The binder studied here covers a mostly helical surface of a YCII-related domain-containing protein from Acidobacteriaceae, where nonpolar side chains lie among polar and charged ones. It is a nanobody, numbered sequentially along its chain, and every mutation is made in it. All structures and binding effects below are computed predictions, not measurements.

Target sequence: MNRYMMLFRGTRALTESELEQRAIAIQNWVAMVRQKGINLDPRILDQMVGTYSEKDGAVASEAASKDPALAAVVSFEAADDKTAEAIAEAHPSLHYGVILELRRWQSPAV

Starting nanobody: EVQLVESGGGLVQAGGSLRLSCVASGITDGLEFMAWYRQPPGNERDWVATIIGDSTFYADSVKGRFTVSRDNAKNTLYLQMNSLEPEDTATYYCWDYWNKIWGQGTLVTVSS

Predicted starting complex, target first:
């Protein structure tokens, strides 16, 4: 079993109708993926607290951006990349201006 | 080996109906993650509808007019298209997300 993470980045605002339809479609997608025995661990990312980087040799912080790209992450386990790709490619958000990135991940050693 | 073959396309008057079929062969897991796409003449392929298990969802442009269904006994995915408009003119493809296979397409022409 490999560990995967889907990262969801919105690229446009949705109408109220689009939001309602996407929510229904996501509920259906979740139900079917779980019926195939795959456990989904979703995290909805809320307000950004801050951004931190090095500037001029020192750590600097900035106020939260008003347009954060990353909106949600979903982790899950699957047997192989082919299975994980099928799950990601069928995600309804792809039809609502979302860029979906699929990555393997692992915990750091000890 | 999975193969998908679409059929049922043709010429139809605006306001008419057509039912497209996508027959699958070599299926081991049924038609559980499937979609319909279409490519209008001279344009890119557009998403039409997706069926995941018993759940379906649709592009806004076809919602209420198109219905996807599946008959696992016949290994066939259907697209019922009602109230057809000239803008529905396209080559229609079925897509299997699980096996990553396209069908070869069936042409639908809607005349005004």
């Amino acid at each position: 079993m490999n560990r995967y993470m889907m990262l969801f980045r919105g690229t446009r605002a949705l109408t109220e109708s689009e939001l309602e339809q996407r929510a229904i479609a996501i509920q259906n997608w979740v139900a079917m993926v779980r019926q195939k025995g795959i456990n989904l661990d979703p995290r909805i990312l809320d307000q950004m607290v801050g951004t931190y980087s090095e500037k001029d040799g020192a750590v600097a912080s900035e106020a939260a951006s008003k347009d954060p790209a990353l909106a949600a992450v979903v982790s899950f386990e699957a047997a192989d990349d082919k299975t994980a790709e099928a799950i990601a490619e069928a995600h309804p958000s792809l039809h609502y201006g979302v860029i979906l990135e699929l990555r393997r991940w692992q915990s750091p050693a000890v | 080996e999975v193969q998908l073959v679409e059929s049922g396309g043709g010429l139809v008057q605006a306001g008419g109906s057509l039912r497209l079929s996508c027959v699958a062969s070599g299926i081991t897991d049924g038609l559980e993650f499937m979609a319909w796409y279409r490519q209008p003449p001279g344009n890119e392929r557009d998403w039409v509808a997706t069926i995941i298990g018993d759940s379906t969802f649709y592009a806004d442009s076809v919602k209420g007019r198109f219905t996807v269904s599946r008959d696992n006994a016949k290994n066939t995915l259907y697209l019922q298209m009602n109230s057809l408009e000239p803008e529905d003119t396209a080559t229609y493809y079925c897509w299997d997300y699980w096996n990553k296979i396209w069908g070869q397409g069936t042409l639908v022409t809607v005349s005004s």

## Step 1: T56S

T56, in CDR2, makes no lasting contact with the target. Does T56S favour or disfavour binding?

It is predicted to do neither, so the starting design stays. Serine also stays clear of the target, which probably explains why the lost methyl group goes unnoticed.

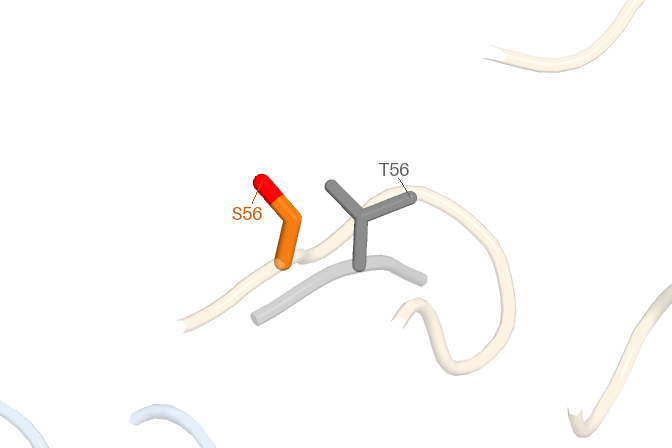
T56S, with no target residue near enough to draw; close-ups show old side chains in gray, new ones in orange and target residues in blue. These views use one predicted model apiece and draw its polar contacts as dashes; the text counts only contacts that most of the models share.

## Step 2: I52L/Y97F

I52 in CDR2 rests against the target's W29 and M32, and Y97 in CDR3 against its E89 and A90. Is I52L/Y97F an improvement?

No, predicted binding is neither better nor worse, and the pair is set aside. L52 keeps W29 but loses M32, while F97 keeps both partners. These similar side chains seem to do much the same job.

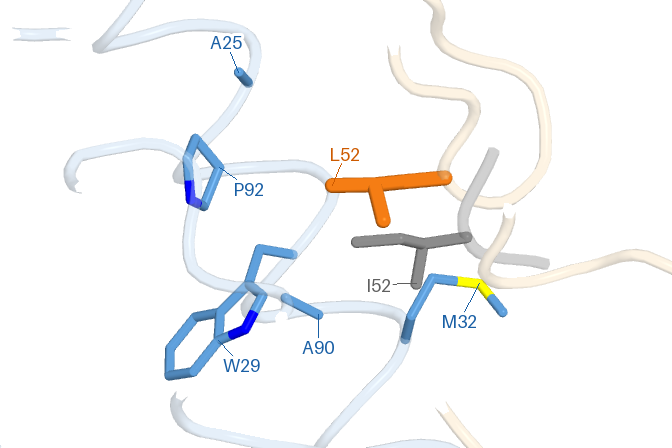
I52L beside target A25, W29, M32, A90 and P92.

## Step 3: F57I

F57, in CDR2, lies against the target's A25 and P92. Which way does F57I shift affinity?

Upward, the prediction says, making this the best design so far. I57 touches the target's P92 and H95. A compact, branched side chain may fit here more comfortably than a flat ring.

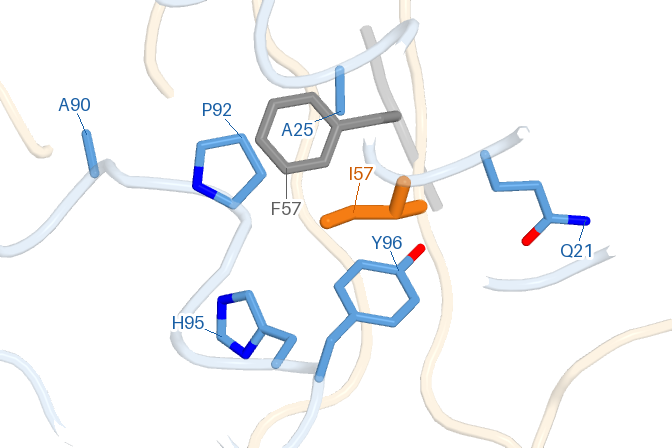
F57I with target Q21, A25, P92, H95 and Y96.

## Step 4: S55F/K100R

S55 in CDR2 touches the target's N28, and K100 in CDR3 forms salt bridges with its E85 and E89. Is S55F/K100R a downgrade from the best design so far?

No, it is a predicted upgrade, and both mutations are carried forward. F55 spreads over the target's Q21, I24 and A25, while R100 touches A86 and keeps the E89 bridge. Binder I57 trades P92 for A25, and binder K63 loses its hydrogen bond to Q21. Extra buried surface may help, but neither mutation can be credited alone.

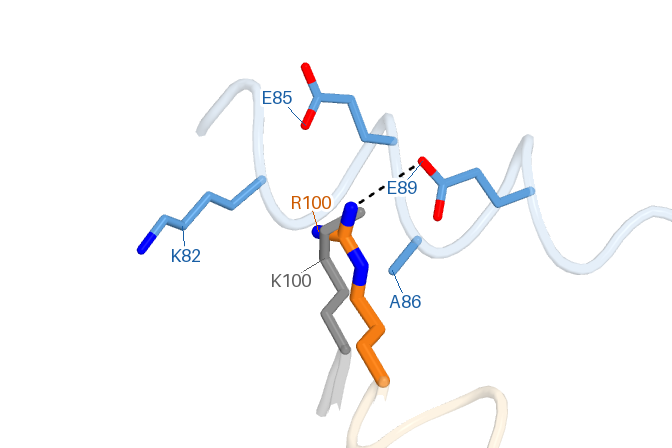
K100R near target K82, E85, A86 and E89.

## Step 5: F55L

F55 covers the target's Q21, I24 and A25. Does F55L help or hinder binding?

Neither, by the prediction, so F55 stays. Leucine meets the target's I24, A25 and N28, suggesting that this stretch of helix accepts nonpolar bulk with or without a ring.

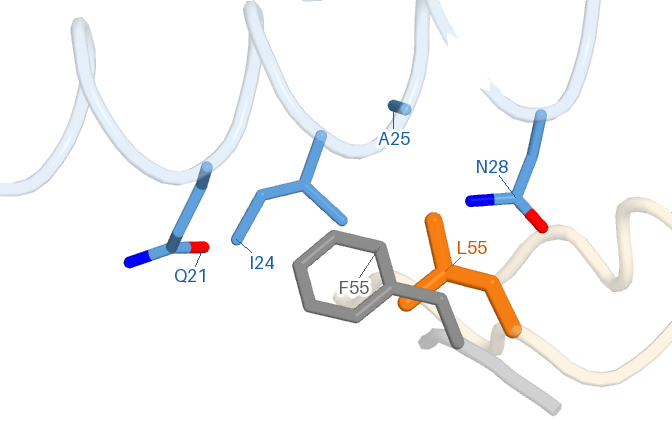
F55L with target Q21, I24, A25 and N28.

## Step 6: F55Y/W98R

F55 has those same partners, and W98 in CDR3 leans on the target's M32 and K36. Does F55Y/W98R improve binding?

No, it is a large predicted regression and is discarded. The complex cannot be modelled reliably, so the new contacts are unknown. Arginine near the target's positive K36 is a plausible problem, though the tyrosine hydroxyl could also contribute.

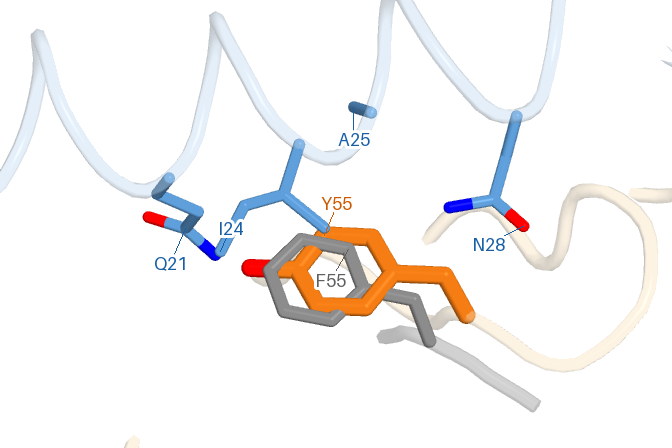
F55Y with target Q21, I24, A25 and N28.

## Step 7: I57V

I57 now sits against the target's A25 and Y96. In which direction does I57V move affinity?

Downward; predicted affinity drops, and I57 is retained. Valine keeps Y96 but loses A25. Elsewhere, binder I52 leaves P92 and binder W98 gains A86. One carbon shorter, valine probably fills the space less well.

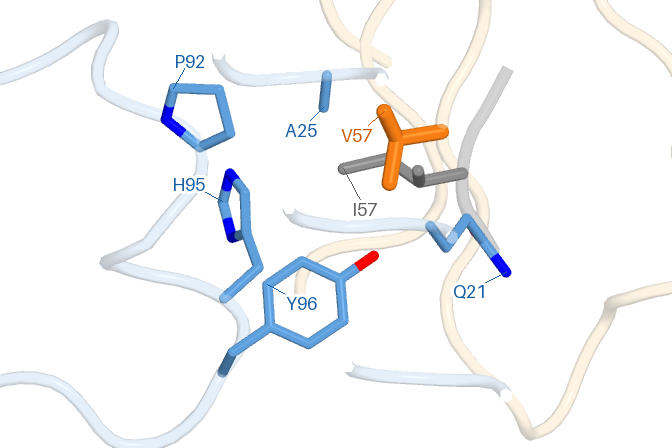
I57V among target Q21, A25, P92, H95 and Y96.

## Step 8: Y97F

Y97 now touches the target's A90 and hydrogen-bonds to its H95. Should Y97F alone count as a downgrade?

No, it is predicted to be a lateral move and is not adopted. F97 contacts the target's E89 and A90, with small shifts at binder I57 and W98. Phenylalanine cannot make the hydrogen bond, which therefore appears dispensable.

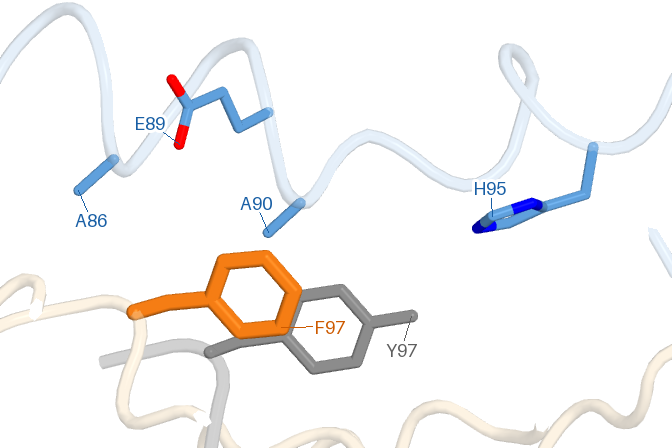
Y97F near target A86, E89, A90 and H95.

## Step 9: I57T

I57 spans the target's A25 and Y96. Does I57T work for or against binding?

It is predicted to disfavour binding, so isoleucine remains. Threonine only grazes Y96, and binder I52 exchanges P92 for M32. As with valine, a shorter side chain seems unable to span the site, and a hydroxyl offers no evident compensation.

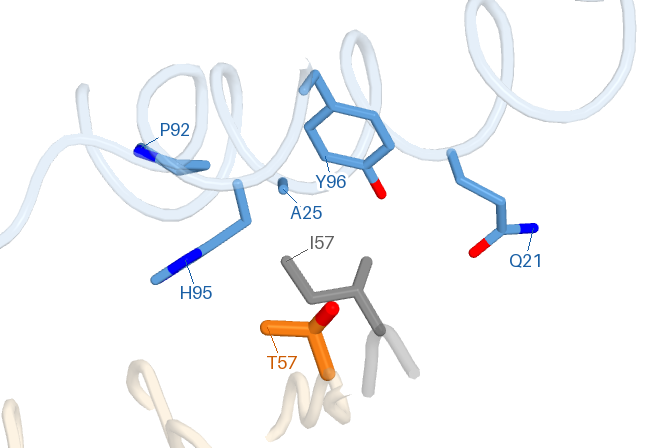
I57T among target Q21, A25, P92, H95 and Y96.

## Step 10: T50I/W98Q

T50 in CDR2 just brushes the target's H95, while W98 contacts its M32 and K36. Would T50I/W98Q be an improvement?

No, the prediction is far worse, and the pair is dropped. No dependable binding arrangement emerges. This is the second such result with a polar replacement at 98, hinting that the position needs nonpolar character, but T50I could be responsible too.

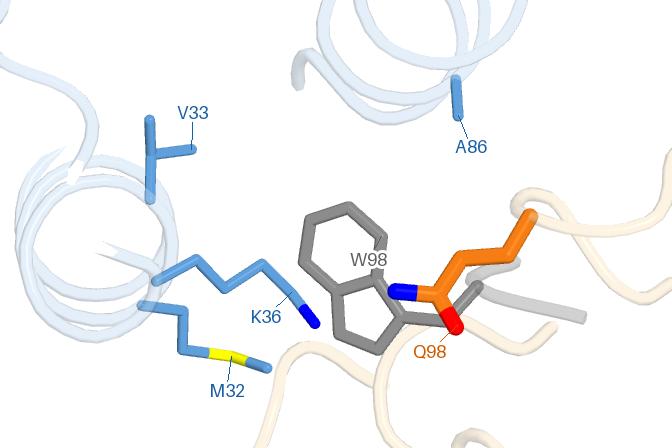
W98Q with target M32, V33, K36 and A86.

## Step 11: I52L/W98Y

I52 now touches the target's A25, N28 and P92, and W98 its M32 and K36. Where does I52L/W98Y take affinity?

In neither direction; predicted affinity holds, and neither mutation is kept. L52 meets the target's N28 and W29, Y98 retains K36, and binder I57 gains P92. Tyrosine's ring may preserve enough nonpolar surface to stand in for tryptophan.

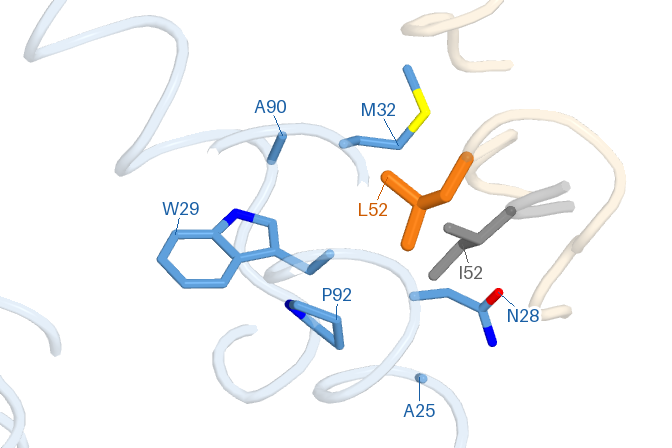
I52L beside target A25, N28, W29, M32, A90 and P92.

## Step 12: D29E

D29, in CDR1, makes only glancing contact with the target's K36. Is D29E a step down?

No, it is a sideways move in the prediction, and D29 stays. The longer glutamate forms a salt bridge with K36, and binder I52 gains M32. Such a bridge may bring little because water already stabilises both charges.

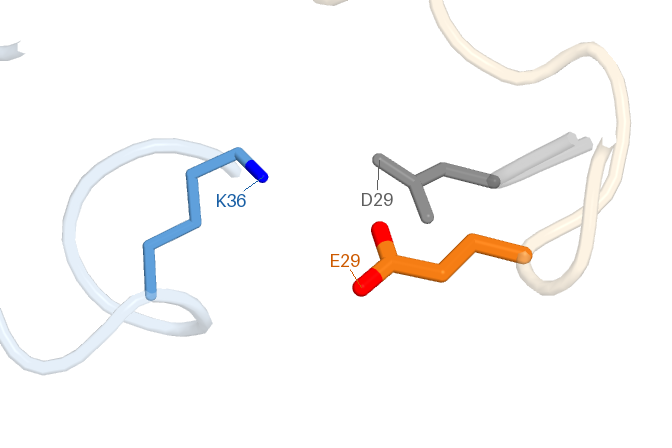
D29E beside target K36.

## Step 13: Y97M

Y97 contacts the target's A90 and hydrogen-bonds to its H95. Does Y97M favour or disfavour binding?

It is predicted to favour binding and gives the best design so far. M97 keeps only A90, while binder I52 gains M32 and binder I57 loses A25. The contacts do not explain the gain, though a flexible chain may settle against A90 more easily than either ring.

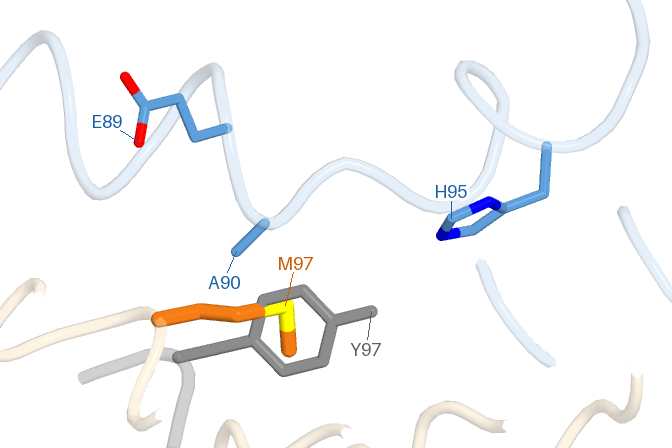
Y97M near target E89, A90 and H95.

## Step 14: R100L

R100 now bridges to the target's E85 and E89 and touches its A86. Does R100L represent an improvement?

No, it is a large predicted regression, so arginine stays. Leucine keeps A86 and binder W95 picks up E89, but both salt bridges vanish. The paired glutamates apparently need a positive partner, which both lysine and arginine supply.

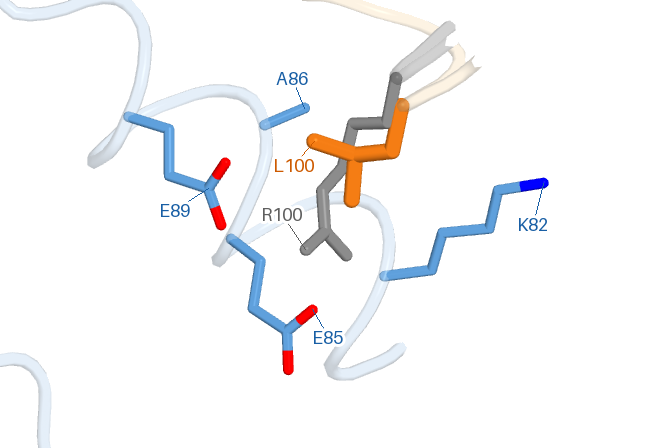
R100L near target K82, E85, A86 and E89.

## Step 15: D54L

D54, in CDR2, skims the target's N28. Which way does D54L push affinity?

Downward in the prediction, and it is not kept. Leucine also only skims N28. Binder F33, T50 and I57 gain contacts, while binder W47 loses its hydrogen bond to H95, I52 loses M32 and F55 loses Q21. The cause is unclear, but an indirect disturbance of the loop is possible.

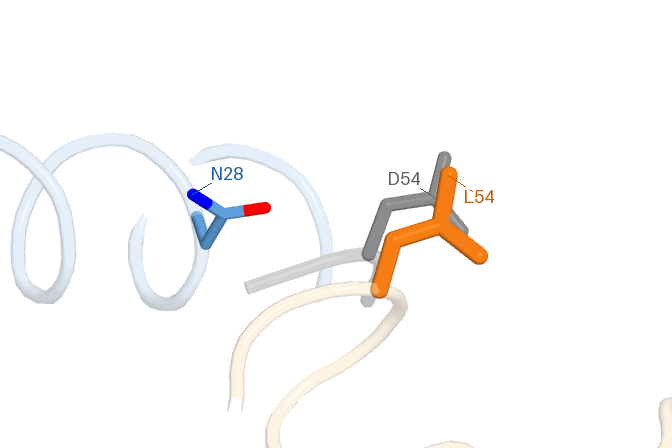
D54L beside target N28.

## Step 16: F33G/M97L/W98L

F33 in CDR1 touches the target's M32, V33 and A90. M97 touches its A90, and W98 now its K36, T83 and I87. Is F33G/M97L/W98L a downgrade?

No, it is a predicted upgrade and becomes the best design so far. G33 scarcely reaches the target's M32, L97 keeps A90, and L98 meets M32, K36 and A86. Binder I57 regains A25, while binder F55 and R100 each shed a packing contact. Removing two bulky rings may let the surfaces nest better, but the individual contributions cannot be separated.

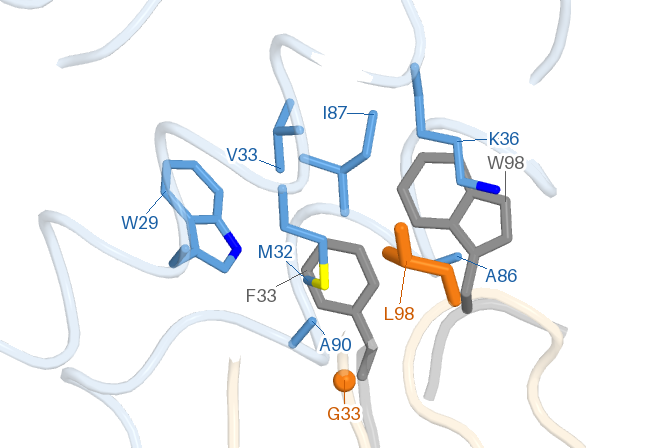
W98L and F33G with target W29, M32, V33, K36, A86, I87 and A90.

## Step 17: D54E

D54 still makes marginal contact with the target's N28. Does D54E help or harm binding?

It is predicted to do neither, and D54 stays. Glutamate engages N28 just as lightly. Since leucine fared worse, this position may prefer a polar or acidic side chain.

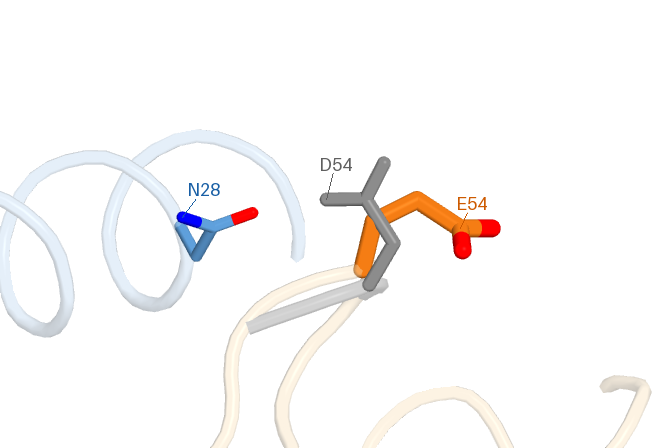
D54E beside target N28.

## What this target wants

The best design overall comes from step 16 and carries F33G/S55F/F57I/Y97L/W98L/K100R. Its interface is modelled with confidence, and it is predicted to bind far better than the start.

Final nanobody: EVQLVESGGGLVQAGGSLRLSCVASGITDGLEGMAWYRQPPGNERDWVATIIGDFTIYADSVKGRFTVSRDNAKNTLYLQMNSLEPEDTATYYCWDLLNRIWGQGTLVTVSS

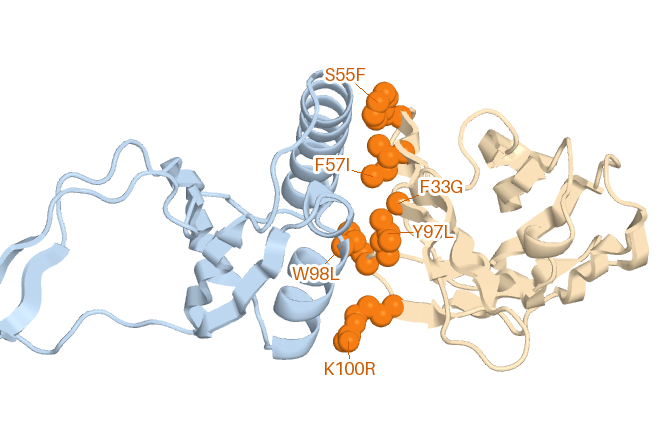
The final complex, with the target pale blue, the binder pale orange and side chains that differ from the start as orange spheres.

The predictions favour nonpolar contacts along the target's helices. In CDR2, that means phenylalanine or leucine at 55 over the target's I24 and A25, and isoleucine or leucine at 52 near its N28 and W29. Isoleucine at 57, against the target's A25 and Y96, outperforms phenylalanine, valine and threonine.

In CDR3, they favour an aliphatic side chain at 97 against the target's A90, and nonpolar surface at 98 beside its M32 and K36. The leucines there are supported only as a set with G33. Position 100 wants a positive charge facing the target's E85 and E89, and framework W47 holds on to the target's H95.

The predictions argue against leucine at 100 or 54 and shorter side chains at 57. Arginine and glutamine at 98 also look risky, although each is tested only alongside another mutation.